# Shaping a nanobody against a PABC domain

The target, a PABC domain-containing protein from Ranunculales, shown here as what may be one domain of it: MLGEQLYPLVKNIEHDYAGKITGMLLEMDKTEVLHLIESPDALKRKVSEAMDVLQRAGSGTDAADQLGSLSLN

The starting binder, a nanobody of 126 residues: QVQLVESGGGLVQAGGSLRLSCAASGRTSSIYAMGWFRQAPGKEREIVGAINWSDGSTYYADSVRGRVTISRDYAQNTVYLQMNSLKPEDTAVYYCAADVIPVKPNGYNFYLYDYWGQGTQVTVSS

Predicted complex (target, then binder):
Amino acid sequence: MLGEQLYPLVKNIEHDYAGKITGMLLEMDKTEVLHLIESPDALKRKVSEAMDVLQRAGSGTDAADQLGSLSLN
Amino acid sequence: QVQLVESGGGLVQAGGSLRLSCAASGRTSSIYAMGWFRQAPGKEREIVGAINWSDGSTYYADSVRGRVTISRDYAQNTVYLQMNSLKPEDTAVYYCAADVIPVKPNGYNFYLYDYWGQGTQVTVSS
């Protein structure tokens, strides 16, 4: 239920990782999740924090070799 | 870039047993954990259980605890779900899922899983 409300809001901020970020946010306290649904600025900040965690956990060095060699600075 | 294929679903009588398999292919070295989920008609997809790919530790939802066992075969990149003492309420499509970005080691909501199989139907008749 909360995921169905939260997912489209997260998707508007981080399209490609919307599912994963939604899953991370749903692990928080329900009161905090409800606050994020009602506060766009709070949601943007929390999504940015979650994206930082996800990028560290996902380490893209080996997965990005082909794209990294084409880096377009 | 992980492909998952479930098999072993079918029709079984109440009290019976069934073993599901999930074969992983592609970038399987990235798999951190594998989970089994199920979805009955009109219900949300729910976790059945999960296994950590490196240490083999397992988690089981309360609704199936004591009746299911998850095991793995590293050499074949395959995970199994053994289900015993099946009940009509176990009727569902069963999905295998892979978590390849481990942001929450004890998180089991389905949003956390990155790759999914197409599902296999399990029907338990009385």
């Amino acid at each position: 239920m909360l995921g169905e409300q939260l997912y489209p809001l997260v998707k508007n901020i981080e399209h490609d990782y919307a599912g994963k970020i939604t899953g991370m946010l749903l692990e928080m306290d329900k009161t905090e999740v409800l606050h994020l649904i009602e506060s766009p600025d709070a949601l943007k900040r929390k999504v940015s924090e979650a994206m930082d965690v996800l990028q560290r956990a996902g380490s893209g060095t080996d997965a990005a070799d082909q794209l990294g060699s084409l880096s377009l600075n | 870039q992980v492909q998952l294929v479930e098999s072993g679903g079918g029709l079984v009588q109440a009290g019976g047993s069934l073993r599901l398999s999930c074969a992983a292919s592609g970038r399987t070295s990235s798999i951190y954990a594998m989970g089994w989920f199920r979805q009955a008609p009109g219900k949300e997809r729910e976790i059945v259980g999960a296994i950590n790919w490196s240490d083999g530790s397992t988690y089981y939802a309360d609704s199936v605890r004591g009746r299911v066992t998850i095991s793995r075969d590293y050499a074949q990149n395959t995970v199994y779900l053994q289900m015993n003492s099946l009940k009509p309420e176990d009727t569902a499509v069963y999905y295998c899922a892979a978590d390849v970005i481990p942001v929450k080691p004890n998180g089991y909501n389905f949003y956390l899983y990155d790759y999914w199989g197409q599902g296999t139907q399990v029907t338990v008749s009385s």

The site is mostly helical, taking in target residues G3, Y7, G19, K20, T22, G23, M24, L26, E27 and L54. The nanobody meets it almost entirely through its CDR3 loop, although framework residue E44 hydrogen-bonds to the backbone of target M1 and lies near the like-charged target E4. Numbering is sequential along each chain and follows no antibody scheme.

Every structure and binding effect we discuss is predicted by computation, and none is measured in a laboratory. Each mutant makes two replacements in the running best and is compared with it.

## The CDR3 loop across K20, M24 and E27

We begin with K104I and F110I. Binder K104 lies against target E27, while F110 has no steady contact. The pair is predicted to be tolerated, and the running best stays as it is. I104 touches target M24 and L67 as well as E27, and I110 stays clear, so a wider nonpolar contact brings no net gain here.

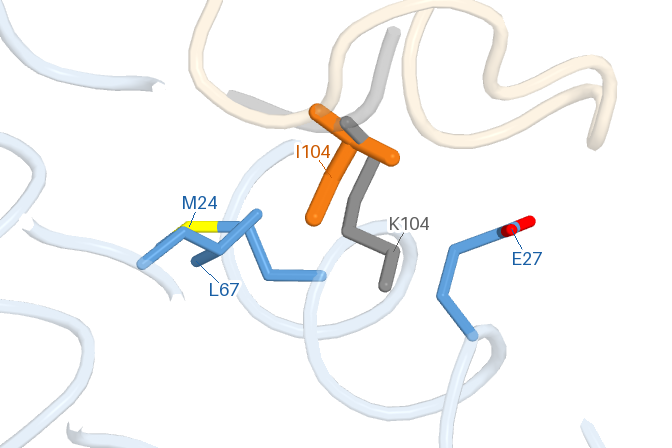
K104I beside target M24, E27 and L67, with the old binder laid onto the new pose; the old side chain is gray, the new one orange and target residues blue. The close-ups each come from a single predicted structure, whose polar contacts are dashed; the description keeps to bonds found in a majority of the models.

Next come P102S and V103P. Binder P102 makes no lasting contact, but V103 nestles against target K20, M24 and L54. This mutant is predicted to be damaging, and it has no reliable placement on the target. Proline restricts the backbone, so shifting it along by one residue may reshape the loop where valine meets a largely nonpolar patch.

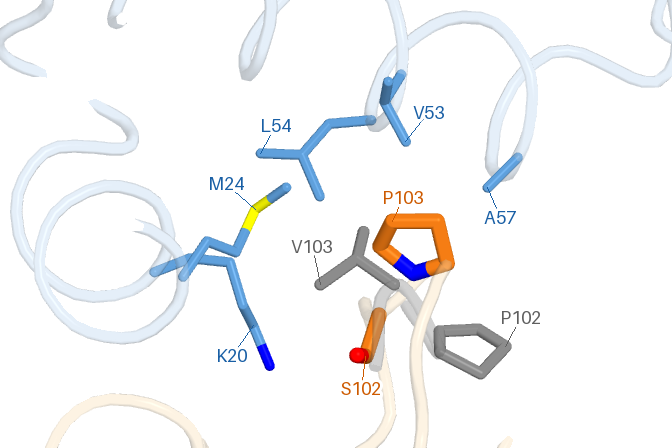
V103P and P102S, with target K20, M24 and L54.

Now take D99E with G107N. Binder D99 forms a salt bridge with target K20, and G107 grazes E27. Together the replacements are predicted to be damaging, leaving the binding geometry uncertain. Glutamate keeps the charge but reaches farther, which may misalign the bridge; asparagine could also disturb the loop.

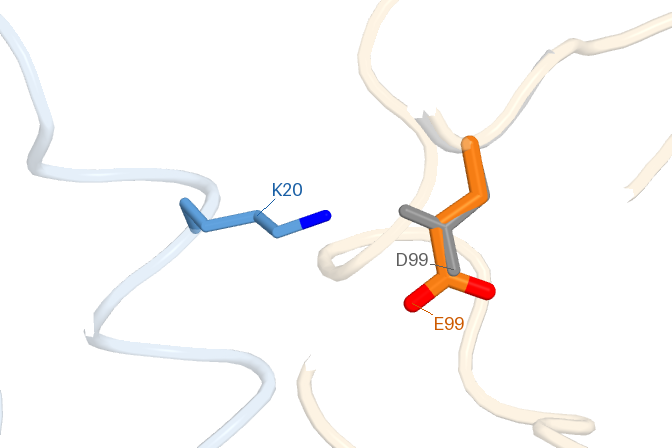
D99E near target K20, with the mutant laid onto the earlier pose.

Then we have L112I and D114I. Binder L112 touches target G23, M24 and E27 and hydrogen-bonds to K20 through its backbone, while D114 makes another salt bridge with K20. The pair is predicted to be severely damaging, and no dependable complex emerges. Isoleucine cannot pair with lysine's charge, a plausible cause, though the altered branching at 112 may contribute.

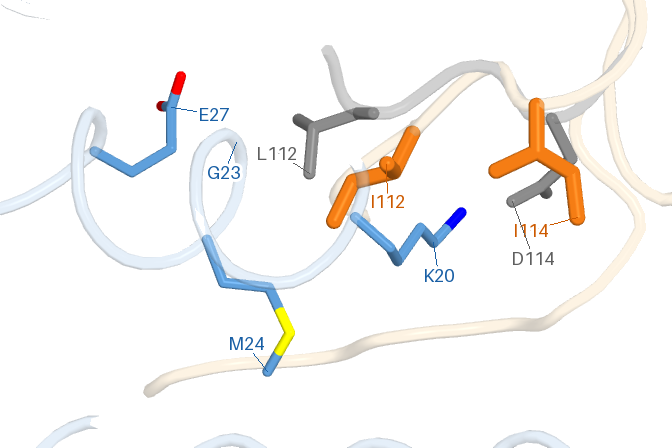
L112I and D114I near target K20, G23, M24 and E27, with the mutant laid onto the earlier pose.

## The middle of the loop and its neighbors

K104I returns, this time with Y108S. Binder K104 rests against target E27, which Y108 only brushes. This combination is predicted to be advantageous, and both replacements enter the running best. I104 still touches E27, and S108 has no steady contact. These contacts do not explain the gain, but a positive charge at 104 seems unnecessary despite the nearby acid.

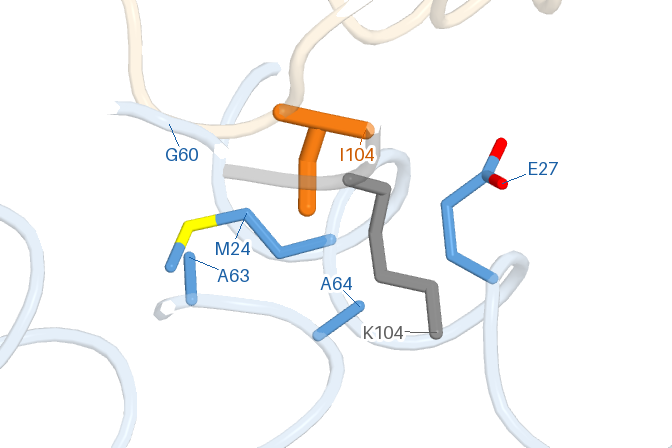
K104I with target M24, E27 and A63.

On that new background come V103N and P105L. Binder V103 now leans on target M24, and P105 has no regular partner. The mutant is predicted to be strongly damaging, with no trustworthy pose. A polar amide may suit the methionine surface poorly, and losing proline may loosen the loop.

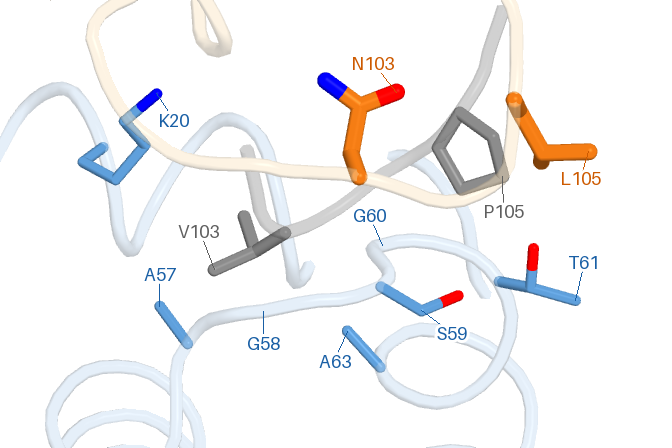
V103N and P105L near target K20, A57 and S59, with the mutant laid onto the earlier pose.

Consider V103A with N109K. Binder V103 touches target M24, while N109 hydrogen-bonds to E27 and to the backbone of G23. These replacements are also predicted to be highly damaging, and the binder's position becomes unclear. Alanine offers less nonpolar surface, and lysine, although opposite in charge to E27, may be too long to reproduce asparagine's bonds.

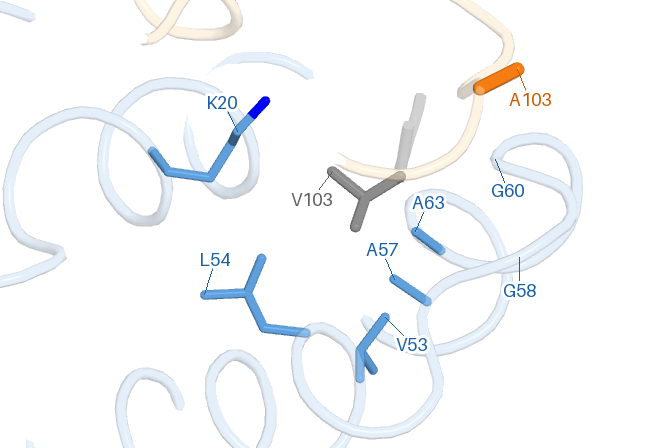
V103A near target K20, L54 and A57, with the mutant laid onto the earlier pose.

The next mutant combines G107P and L112A. Binder G107 has no steady contact here; L112 lies against target G23 and M24, with its backbone bonded to K20. The pair is predicted to be advantageous and joins the running best. P107 stays off the target, A112 keeps the backbone bond, and binder I104 gains contact with K20 and G23. Perhaps alanine makes room for I104, or proline steadies the loop; we cannot separate the two.

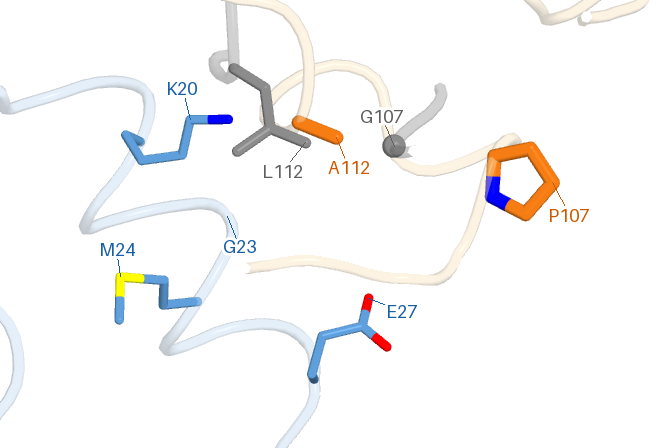
L112A and G107P, with target K20, G23, M24 and E27.

## Y111 and the surface around G23

We turn to D99Y and Y111H. Binder D99 pairs with target K20. Y111 spreads across target G3, G19, T22, G23 and L26 and hydrogen-bonds to the G3 backbone. The mutant is predicted to be severely damaging, with no credible docking arrangement. It removes a salt bridge and substitutes a smaller, more polar ring, and either could be responsible.

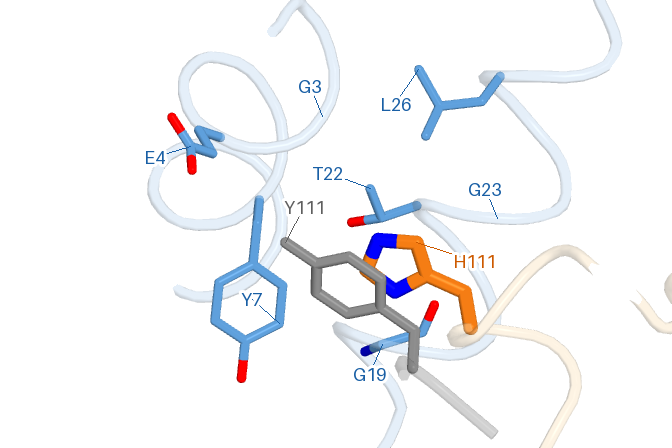
Y111H with target G3, G19, T22, G23 and L26.

What about Y111S with D114Q? Binder Y111 covers that same surface, and D114 bridges to target K20. Again the change is predicted to be very damaging, and the pose is unresolved. Glycines leave a helix face open to a broad ring, which serine cannot supply, while glutamine lacks the charge for a salt bridge.

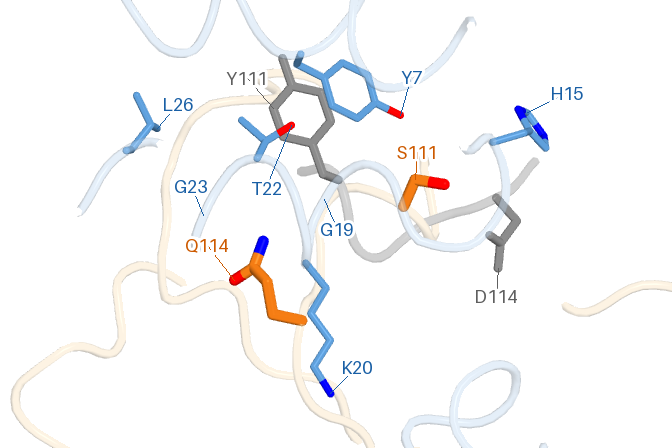
Y111S and D114Q, with target Y7, G19, K20 and G23.

Another mutant pairs V103M with Y111T. Binder V103 sits against target K20, M24 and L54, and Y111 lies over the glycine-rich face. It is predicted to be heavily damaging, without a convincing fit to the target. Threonine probably covers too little of that face, and flexible methionine may fit less neatly than valine.

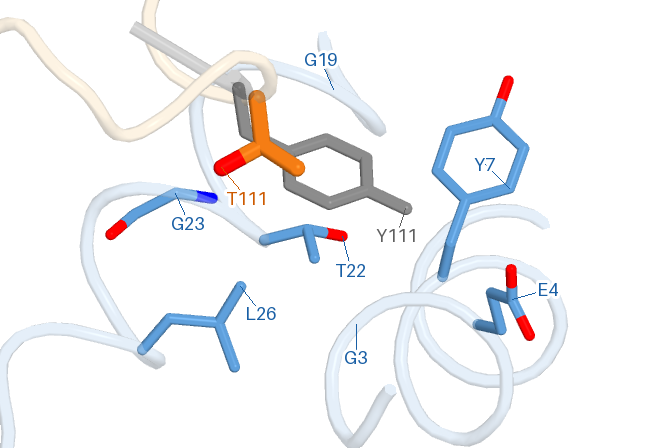
Y111T near target G3, G19, G23 and L26, with the mutant laid onto the earlier pose.

Now come N109D and Y111F. Binder N109 bonds to target E27 and the G23 backbone, and Y111 to the G3 backbone. The pair is predicted to be strongly damaging. D109 loses asparagine's bonds and sets a negative charge beside E27, which binder I104 no longer touches. F111 contacts target Y7, G19, T22, G23 and L26 but loses G3. Repulsion is a likely contributor, though the missing hydroxyl is not tested alone.

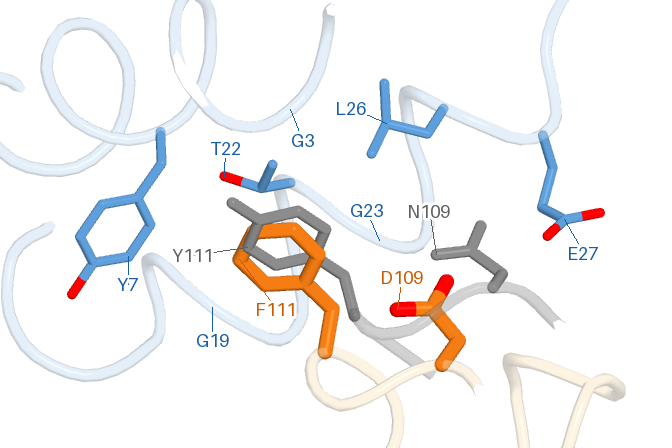
Y111F and N109D, with target G3, G23, L26 and E27.

## The stretch from E27 to L54

Here the replacements are N106T and F110I. Binder N106 just reaches target E27, and F110 has no steady contact. This mutant is predicted to be advantageous, so it becomes the running best. T106 hydrogen-bonds to E27, while I110 remains away from the target. The threonine hydroxyl is a plausible source of the gain, since it can donate to a carboxylate, but I110 may help indirectly.

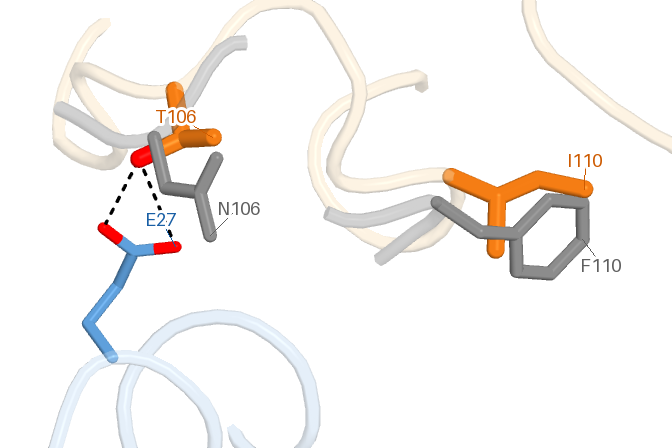
N106T and F110I, with target E27.

We follow with V103L and I104K. Binder V103 touches target K20, M24 and L54, and I104 now spans K20, G23, M24 and E27. The changes are predicted to be severely damaging, and no clear pose remains. Lysine sat at 104 in the starting design, but in this remodelled loop it might come too near target K20. Leucine may also overfill valine's place.

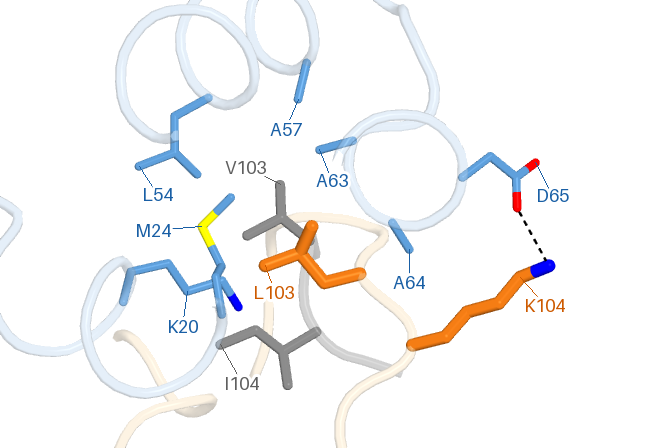
V103L and I104K, with target K20, M24 and L54.

Next are I101F and V103F. Both original binder residues touch target K20 and L54; I101 also bonds to K20 through its backbone, and V103 reaches M24. The mutant is predicted to be highly damaging. F101 keeps its neighbors but loses the bond, F103 meets target M24, V53, L54 and A57, and both F103 and binder I104 are out of contact with K20. The bulky rings seem to shift the loop away from that lysine.

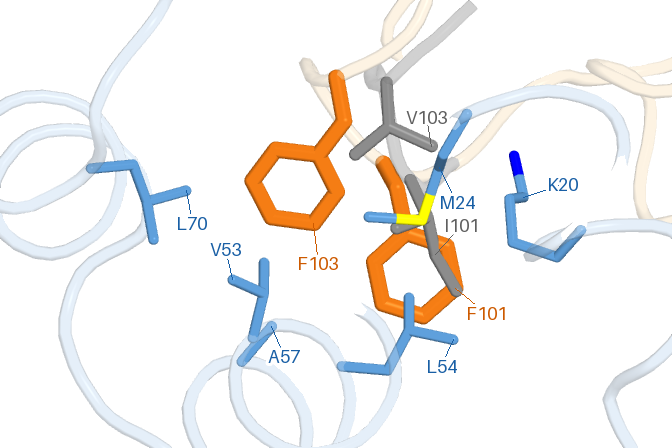
V103F and I101F near target K20, M24, L54 and A57, with the old binder laid onto the new pose.

Then take P102V and N109H. Binder P102 skims target S59, while N109 bonds to G23 and E27. This pair is predicted to be very damaging, with no well-defined complex. Histidine can donate hydrogen bonds, but its ring probably cannot match the amide's geometry, and removing proline may relax the loop.

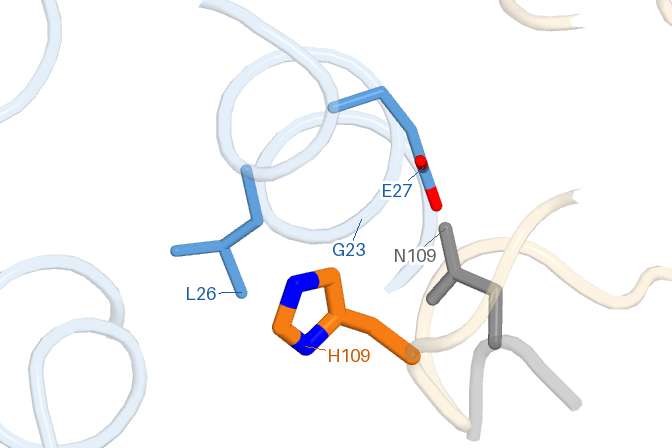
N109H with target G23, L26 and E27.

## Y111 and the residues around K20

Now we combine I101N and Y111W. Binder I101 contacts target K20 and L54, while Y111 covers G3, Y7, G19, T22, G23 and L26 and bonds to G3. The mutant is predicted to be tolerated, and the running best is unchanged. N101 preserves the contacts and the backbone bond to K20. W111 covers the same surface without the G3 bond, and binder E44 is no longer near target E4. Broad aromatic coverage may therefore matter more than tyrosine's hydroxyl.

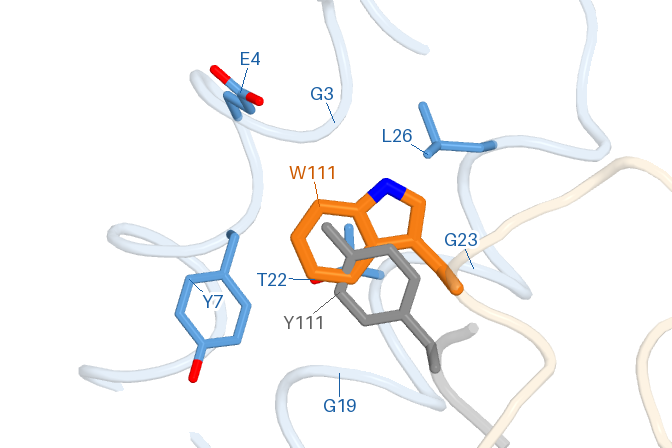
Y111W with target G3, Y7, G19, T22, G23 and L26.

D99E and Y111T each reappear, now together. Binder D99 bridges to target K20, and Y111 covers the face around G23. The combination is predicted to be severely damaging, and its placement is unreliable. A lengthened acid and a missing ring are both plausible causes, as in the earlier mutants carrying them.

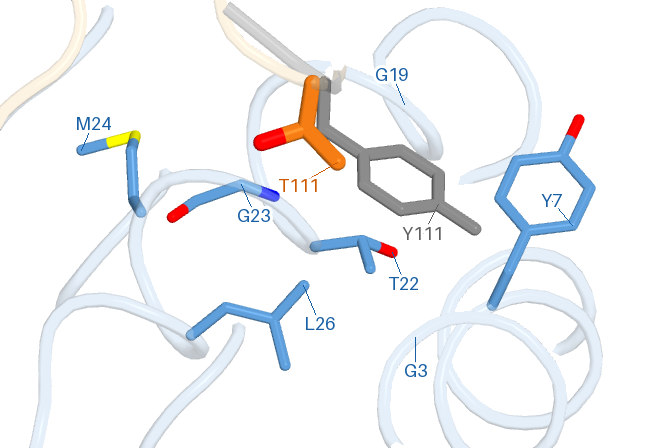
Y111T near target G3, Y7, G23 and L26, with the mutant laid onto the earlier pose.

Consider also Y111R with D114E. Binder Y111 lies across the same face, and D114 pairs with target K20. The mutant is predicted to be strongly damaging, with no settled binding geometry. Arginine is large but brings charge to a mostly uncharged surface, and glutamate may overshoot aspartate's position.

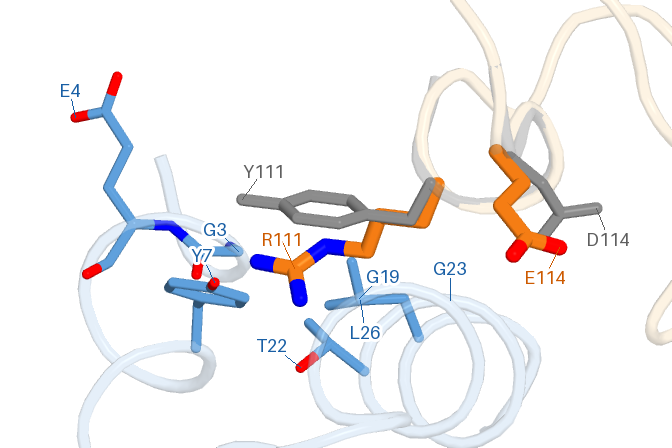
Y111R and D114E near target G3, Y7, G19 and G23, with the mutant laid onto the earlier pose.

## What this target wants

The overall best carries K104I, N106T, G107P, Y108S, F110I and L112A: QVQLVESGGGLVQAGGSLRLSCAASGRTSSIYAMGWFRQAPGKEREIVGAINWSDGSTYYADSVRGRVTISRDYAQNTVYLQMNSLKPEDTAVYYCAADVIPVIPTPSNIYAYDYWGQGTQVTVSS

It is predicted to bind far better than the start, with moderate confidence in the modelled interface.

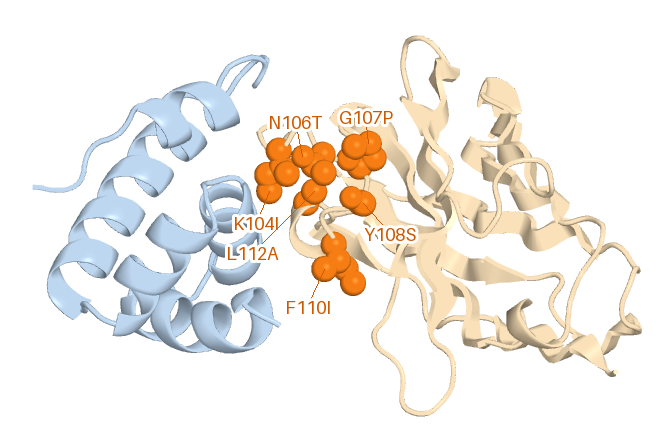
The whole final complex, with the target pale blue, the binder pale orange and side chains that differ from the start as orange spheres.

Because replacements come in pairs, individual preferences remain inferences. Around target K20, the predictions favor short acids at binder positions 99 and 114, with backbone hydrogen bonds from 101 and 112. Those two side chains have some freedom: asparagine is accommodated at 101, and alanine is retained at 112.

Along target M24, the predictions favor compact valine at binder position 103 and, in the final loop, isoleucine at 104. At target E27 they favor neutral hydrogen-bond donors, binder T106 and N109, with P105 resting alongside. The face around target G19 and G23 suits a large aromatic at binder position 111, either tyrosine or tryptophan.

They argue against small or charged residues at 111, a negative charge at 109, bulky rings at 101 and 103 together, and lengthening or neutralizing the acids that hold target K20.